Substitutions in a minibinder against a bacterial DUF4304 protein

The starting design is a 71-residue helical minibinder that lays its second and third helices against a bacterial DUF4304 domain-containing protein. All structures and effects on binding described here are computed from a predicted interface, and none is measured.

Target sequence: MNSLLEKIHAEYKVLYENGFKDAAFENNGSLFSSVNCINQKTGFIFNFTVEKGMLSISLSTEDILTDKSINKYDKYFDVFYLVKLLNPSINFNEITPSIYSSFIHDNFNKLLLLFDKKNICKTIKEVNEISKKYNKLRWK

Starting design: MTDEEGEREAQELQRRLRAAQREPDPEEKRRQLAQIREEAIRLLRAVRKEGLRMIVLAMLVPVSRLEASVD

Predicted complex (target, then binder):
């Protein structure tokens, strides 16, 4: 079994090419592992989590995480929803971890722009709308 | 704040986060997570060493995930 860190180094090189460094948080057993890739200059964070063998990736920033005016439920942004946001015609069932590395590579600058101070309120609103739509479809 | 003090506080915060993750009472879990968040932000303001800042900042991501999942 390849370690999560080795997978990230191999498949998400764009992060390291753009000043991100690894900052690991402790594992809670074989069913859960997590690694944070952080750019200290910009405060951008990519969180990689494997839970029961399933990779999820979430984005946030130091500004978002420390801003008390931002609702606690709006402090991280799952790449699953960001794929849908940037590719509105994609079906939710096509969004799987297999596409995350190419998505992040191809849209790296767009992803950073979503979290600029001028865009963050719009990004929160749009991601929440996508999340609500997805949850309705899941539960019919 | 000295680097040694910051490292000690970050380690303590990490330990508290692991305990909060295991807390079965949702109201107590929310309280512990809120305290951890406030202390992490305070520590971010006090710490100068970049590596230590990364560790503290990295803790805020699971804090946010856990806060969202408490119900």
């Amino acid at each position: 079994m390849n370690s999560l860190l080795e997978k990230i180094h191999a498949e998400y090189k764009v992060l390291y090419e753009n000043g991100f460094k690894d900052a690991a948080f402790e594992n809670n057993g074989s069913l859960f592992s997590s690694v944070n890739c952080i750019n200290q200059k910009t405060g951008f964070i990519f969180n990689f989590t494997v839970e029961k063998g399933m990779l999820s990736i979430s984005l946030s920033t130091e500004d978002i995480l420390t801003d008390k005016s931002i609702n606690k439920y709006d402090k991280y942004f799952d790449v699953f929803y960001l794929v849908k946001l940037l590719n509105p015609s994609i079906n939710f069932n096509e969004i799987t971890p297999s596409i995350y590395s190419s998505f992040i590579h191809d849209n790296f600058n767009k992803l950073l722009l979503l979290f600029d101070k001028k865009n963050i309120c719009k990004t929160i609103k749009e991601v929440n709308e996508i999340s609500k739509k997805y949850n309705k479809l899941r539960w019919k | 704040m000295t680097d040694e003090e910051g490292e000690r506080e970050a380690q303590e915060l990490q330990r508290r986060l692991r305990a909060a993750q295991r807390e079965p009472d949702p109201e107590e879990k929310r309280r512990q997570l809120a305290q951890i968040r406030e202390e992490a932000i305070r520590l971010l303001r006090a710490v100068r060493k970049e590596g230590l800042r990364m560790i503290v900042l990295a803790m805020l991501v699971p804090v946010s995930r856990l806060e969202a999942s408490v119900d």

On the binder's third helix, Leu57 and Val61 cover a strand surface formed by target Ile38, Ile45 and Asn47, while binder Arg53 pairs with target Glu62. On the second helix, Arg37 and Ile41 meet target Leu65 and Thr66, and Glu38 pairs with target Lys68. Each trial alters the best binder so far, called the reference, and is compared with it.

The first trial changes Glu50 to Ile and Glu67 to Asp, both on the third helix. Glu50 lies against target Gln40 and hydrogen-bonds to it through the backbone, while Glu67 grazes target Lys72 and Tyr73. With these substitutions, the binder is predicted to bind less avidly, and the reference stays. The variant cannot be placed reliably, so neither change can be singled out.

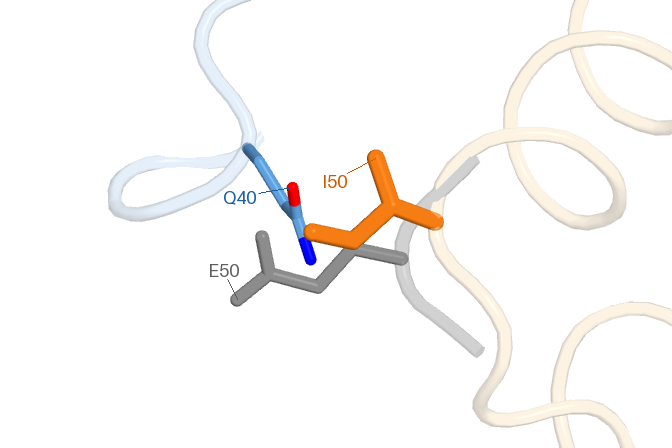
Glu50 to Ile near target Gln40, with the old side chain gray, the new one orange and target residues blue. Only one of the repeated predictions is pictured each time, with dashes for its possible hydrogen bonds; only those that persist from model to model count as bonds in the text.

Next comes Pro62 to Lys, at a third-helix position with no steady target contact. The computed verdict is a large gain, and this becomes the reference. Lys62 forms a salt bridge with target Glu26, and binder Glu50 gains one with target Lys21, although binder Arg65 and Ala68 lose their holds on target Ser58 and Tyr73. The charge pairs probably help, as may removing a proline, which interrupts a helix's backbone hydrogen bonds.

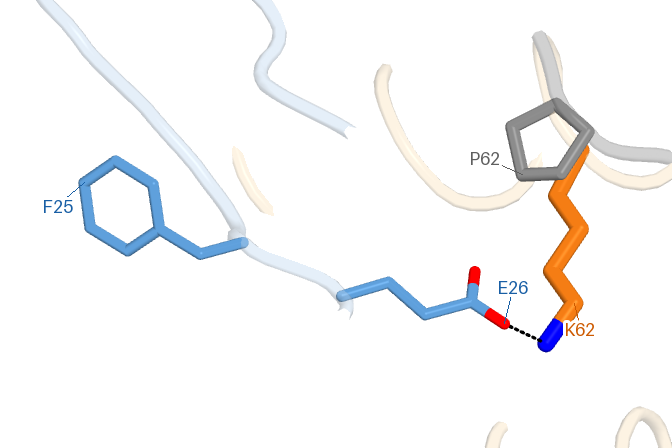
Pro62 to Lys, with target Phe25 and Glu26.

Binder Ala68, late in the third helix, now only brushes target Tyr73. What is modeled here is Ala68 to Lys, and it appears to impair binding, so the alanine stays. The lysine rests on target Tyr76 and hydrogen-bonds to its backbone, and binder Val61 also reaches that tyrosine. These added contacts do not explain the loss.

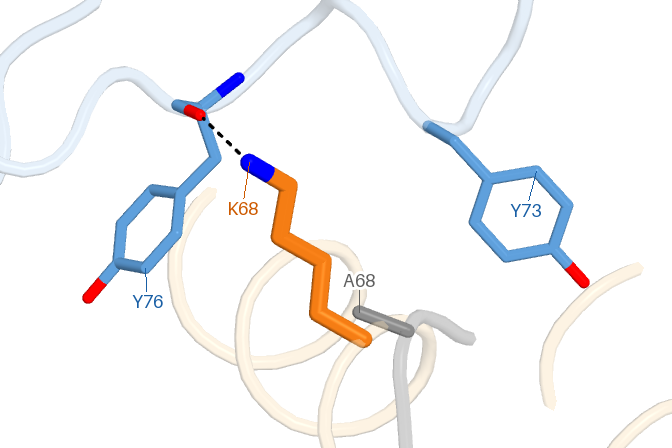
Ala68 to Lys, with target Tyr73 and Tyr76.

Binder Ile41 sits against target Thr66. If we change Ile41 to Gln, we see much looser predicted binding, and the reference stands. The glutamine still meets Thr66 and hydrogen-bonds to the backbone of target Leu65, but binder Arg37 loses its own bond to that backbone. A polar residue here may displace a useful interaction, which new contacts with target Asn36 and Tyr76 elsewhere do not offset.

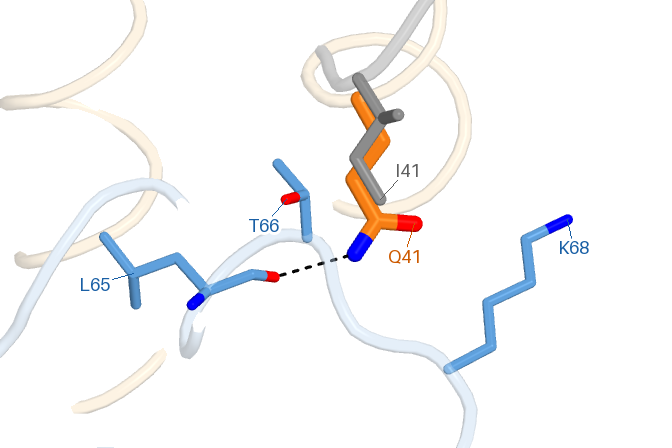
Ile41 to Gln, with target Leu65, Thr66 and Lys68.

The next trial combines Arg53 to His with Leu60 to Phe on the third helix. Arg53 makes the salt bridge to target Glu62, and Leu60 leans on target Leu65. Engineered into the reference, the pair greatly loosens predicted binding and is dropped. No dependable binding arrangement emerges. Histidine is short and mostly uncharged, and phenylalanine may crowd Leu65, but their effects cannot be separated.

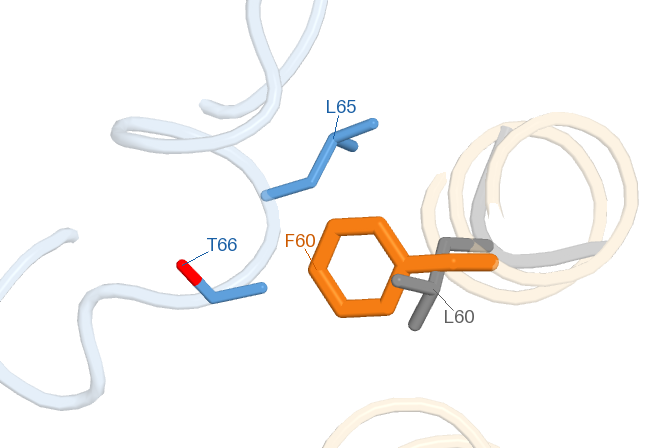
Leu60 to Phe, laid onto the earlier design's pose, with target Leu65 and Thr66.

Binder Met54 stretches from the third helix across target Lys21, Ala23, Ile38 and Gln40. If Met54 is changed to Ala, binding is expected to be better, and this becomes the reference. Alanine only skims Ala23, Ile38 and Gln40. A small side chain may let the helix settle more comfortably against the target, even though it touches less.

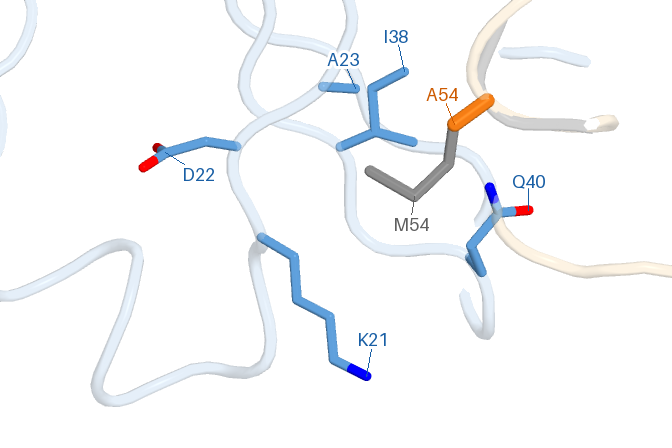
Met54 to Ala, with target Lys21, Ala23, Ile38 and Gln40.

Farther along that helix, Ser64 lightly touches target Leu65, Lys75 and Tyr76. With Ser64 to Gln, the binder is predicted to bind far less avidly, so serine is kept. The variant's position on the target is uncertain. One possibility is that the gap between these target residues is too narrow for glutamine.

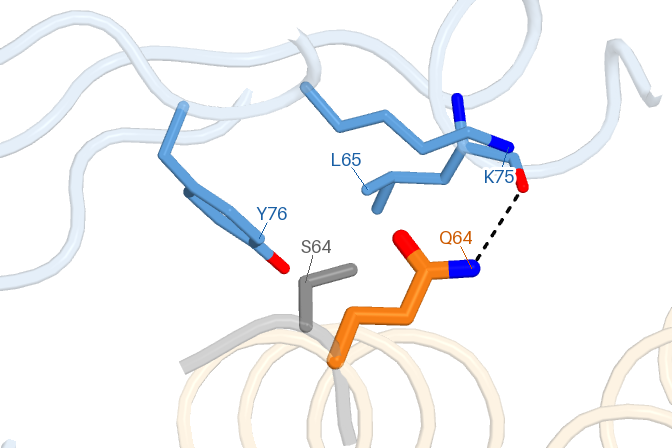
Ser64 to Gln, with target Leu65, Lys75 and Tyr76.

Arg53 to Met alters the binder's partner for target Glu62, this time alone. The computed verdict is a large loss, and arginine stays. Methionine makes no salt bridge and only glancing contact with target Gln40. Since it is long and flexible but neutral, the result suggests that the charge is what matters here.

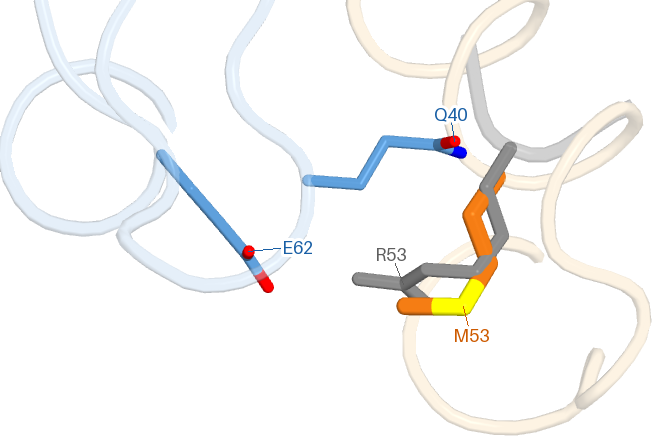
Arg53 to Met, with target Gln40 and Glu62.

Binder Ala54 lies just within reach of target Ala23, Ile38 and Gln40. The substitution modeled is Ala54 to Val, and it appears to impair binding severely, leaving the reference unchanged. Valine presses more firmly on Ala23 and Gln40. Alanine outperforms both valine and methionine, so space is probably limited, and valine's branching near the backbone also suits a helix poorly.

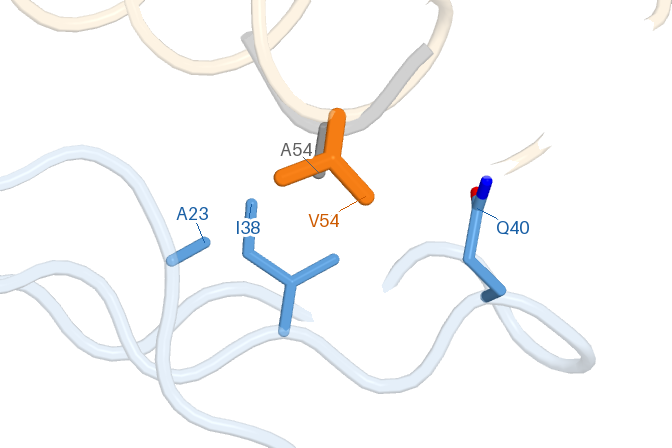
Ala54 to Val, with target Ala23, Ile38 and Gln40.

The following trial pairs Glu7 to Met with Ala68 to Lys. Glu7, on the first helix, has no steady target contact, and Ala68 now rests against target Tyr76. If we introduce both, we see tighter predicted binding, and both are carried forward. Met7 makes no steady contact either, while Lys68 lies along target Tyr73 and Tyr76, whose rings may suit its long hydrocarbon stem. Yet the same lysine was unfavorable earlier, before Ala54 was in place. The difference could come from that background or from Met7, so neither new residue can take the credit alone.

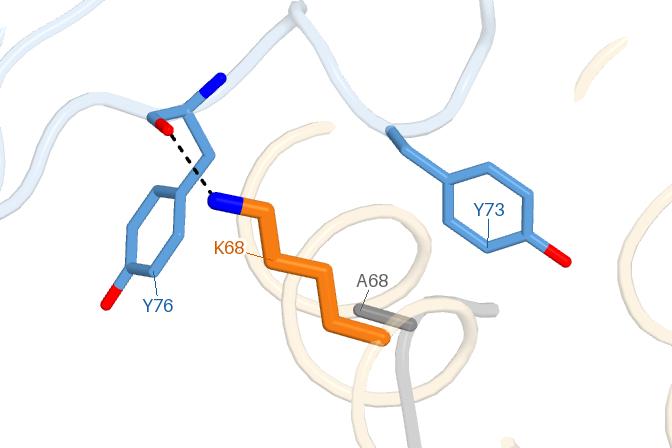
Ala68 to Lys in the paired trial, with target Tyr73 and Tyr76.

Binder Leu44, on the second helix, contacts target Glu62. Engineered into the reference, Leu44 to Val roughly preserves predicted binding and is not adopted. The shorter valine only grazes target Glu62 and Thr66, suggesting that close contact here is not essential.

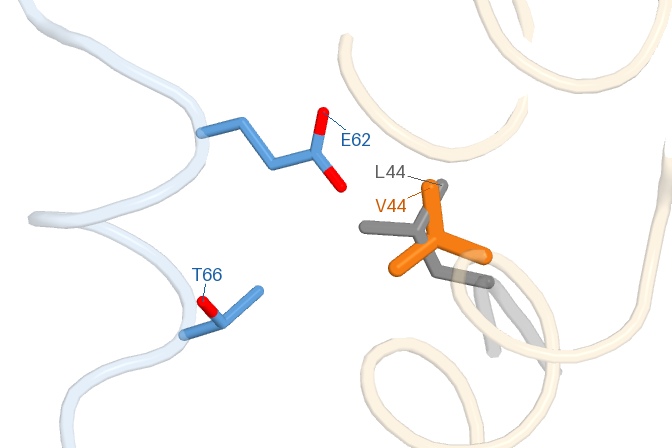
Leu44 to Val, with target Glu62 and Thr66.

Binder Arg65, on the third helix, lies against target Thr49 and Tyr76. If Arg65 is changed to Lys, binding is expected to be better, giving a new reference. Lysine keeps the Tyr76 contact and hydrogen-bonds to target Asn47 and Ser58, while binder Ser64 comes up against target Lys75. The charge is unchanged, so the likely advantage is the fit of a compact amino group between two polar strand residues.

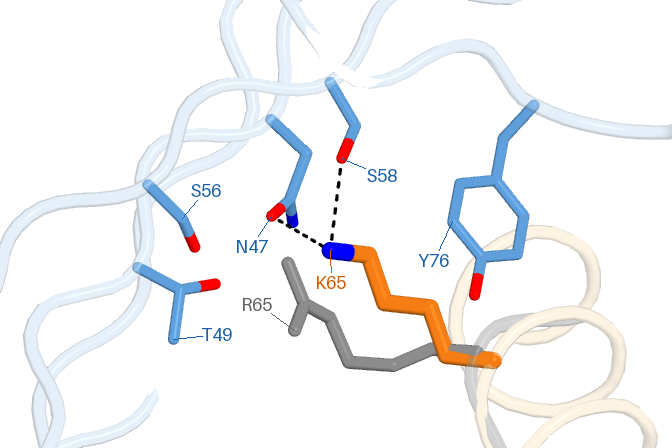
Arg65 to Lys, with target Asn47, Thr49, Ser58 and Tyr76.

Binder Glu67 now rests against target Lys72. With Glu67 to Phe, the binder is predicted to bind far less avidly, and glutamate is retained. The variant has no trustworthy placement to inspect. An acidic side chain plausibly suits the neighboring loop lysine better than a bulky nonpolar ring does.

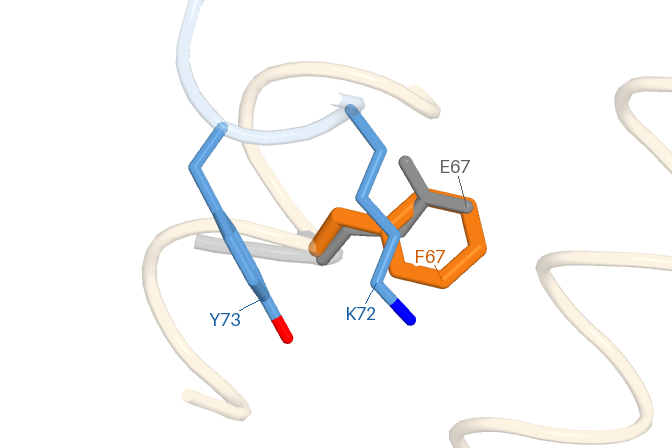
Glu67 to Phe, laid onto the earlier design's pose, with target Lys72 and Tyr73.

Binder Leu57 nestles among target Ile38, Ile45 and Glu62. What is modeled is Leu57 to Val, and it appears to impair binding, so leucine stays. Valine touches the same residues, which leaves the cause unclear, though its shorter reach may fill this largely hydrophobic patch less well.

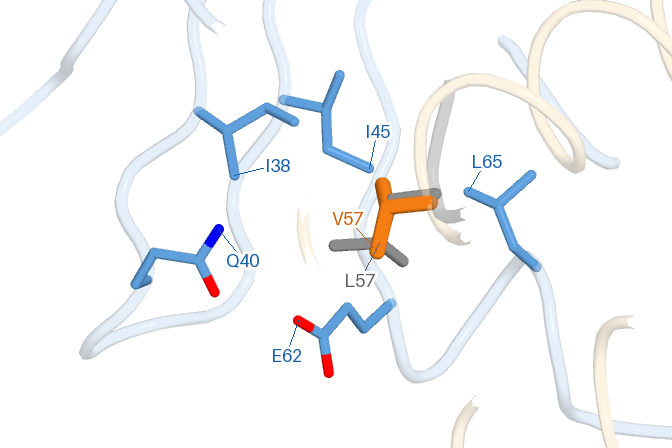
Leu57 to Val, with target Ile38, Ile45 and Glu62.

Another trial joins Leu44 to Ser with Asp71 to Tyr. Leu44 contacts target Glu62, and Asp71, at the binder's tail, lies against target Tyr73 and hydrogen-bonds to it. If we introduce both, we see looser predicted binding, and the reference holds. Ser44 just brushes target Thr66, Tyr71 finds no steady partner, and binder Leu57 loses touch with target Ile45. Either the loss of hydrophobic bulk or the lost hydrogen bond could be responsible.

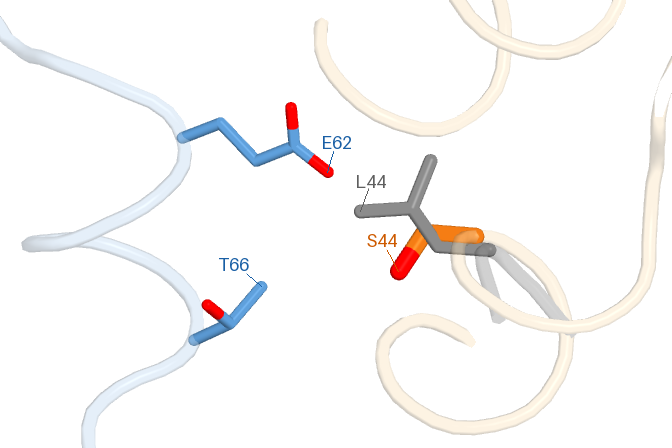
Leu44 to Ser, with target Glu62 and Thr66.

Arg37 to Gln is tried together with Arg53 to Ser. Arg37 hydrogen-bonds to the backbone of target Leu65 and lies against target Lys75 despite their like charges, while Arg53 pairs with target Glu62. Engineered into the reference, these substitutions sharply loosen predicted binding and are discarded. Neither new residue holds a target contact, and binder Glu50 and Ser64 lose their links to target Lys21 and Lys75. Any relief of charge repulsion seems outweighed. Losing Arg53 was costly by itself, so the share due to Arg37 is unknown.

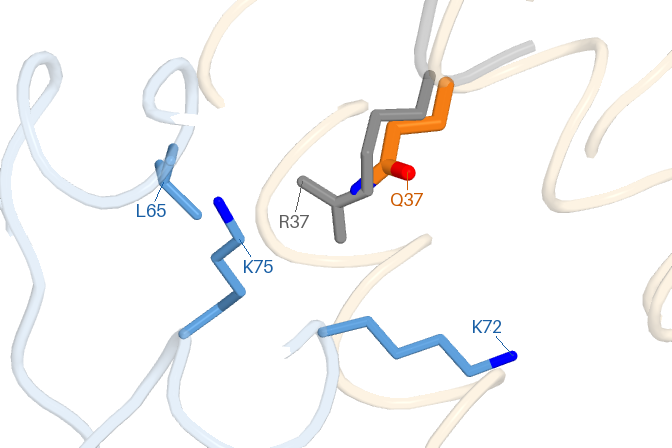
Arg37 to Gln, with target Leu65, Lys72 and Lys75.

The best design carries Glu7 to Met, Met54 to Ala, Pro62 to Lys, Arg65 to Lys and Ala68 to Lys. It is predicted to bind far better than the starting design, and its interface is modeled with confidence.

Final design: MTDEEGMREAQELQRRLRAAQREPDPEEKRRQLAQIREEAIRLLRAVRKEGLRAIVLAMLVKVSKLEKSVD

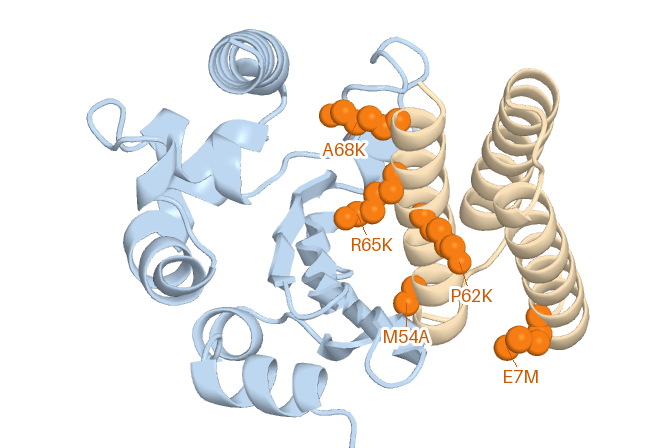
The final complex, with the target pale blue, the binder pale orange and side chains that differ from the start as orange spheres.

Against this target, the predictions favor a hydrophobic center bordered by well-placed charges. The center is binder Leu57 and Val61 over target Ile38 and Ile45, with binder Ile41 and Leu60 on target Thr66 and Leu65. Around it, they favor arginine at binder position 53 for target Glu62, lysine at 62 for target Glu26, and lysine at 65 for target Asn47 and Ser58. Small residues do best at 54 and 64, and glutamate is preferred to phenylalanine at 67. Position 44 accepts leucine or valine. Binder Arg37, Glu50, Lys68 and Asp71 also contact the target, though support for keeping them comes from paired substitutions.

The predictions argue against removing the charge at 53, making 41 polar, shortening 57, enlarging 54 or 64, and leaving a proline at 62. They reward side chains that match the local space and charge more consistently than side chains that simply touch more of the target.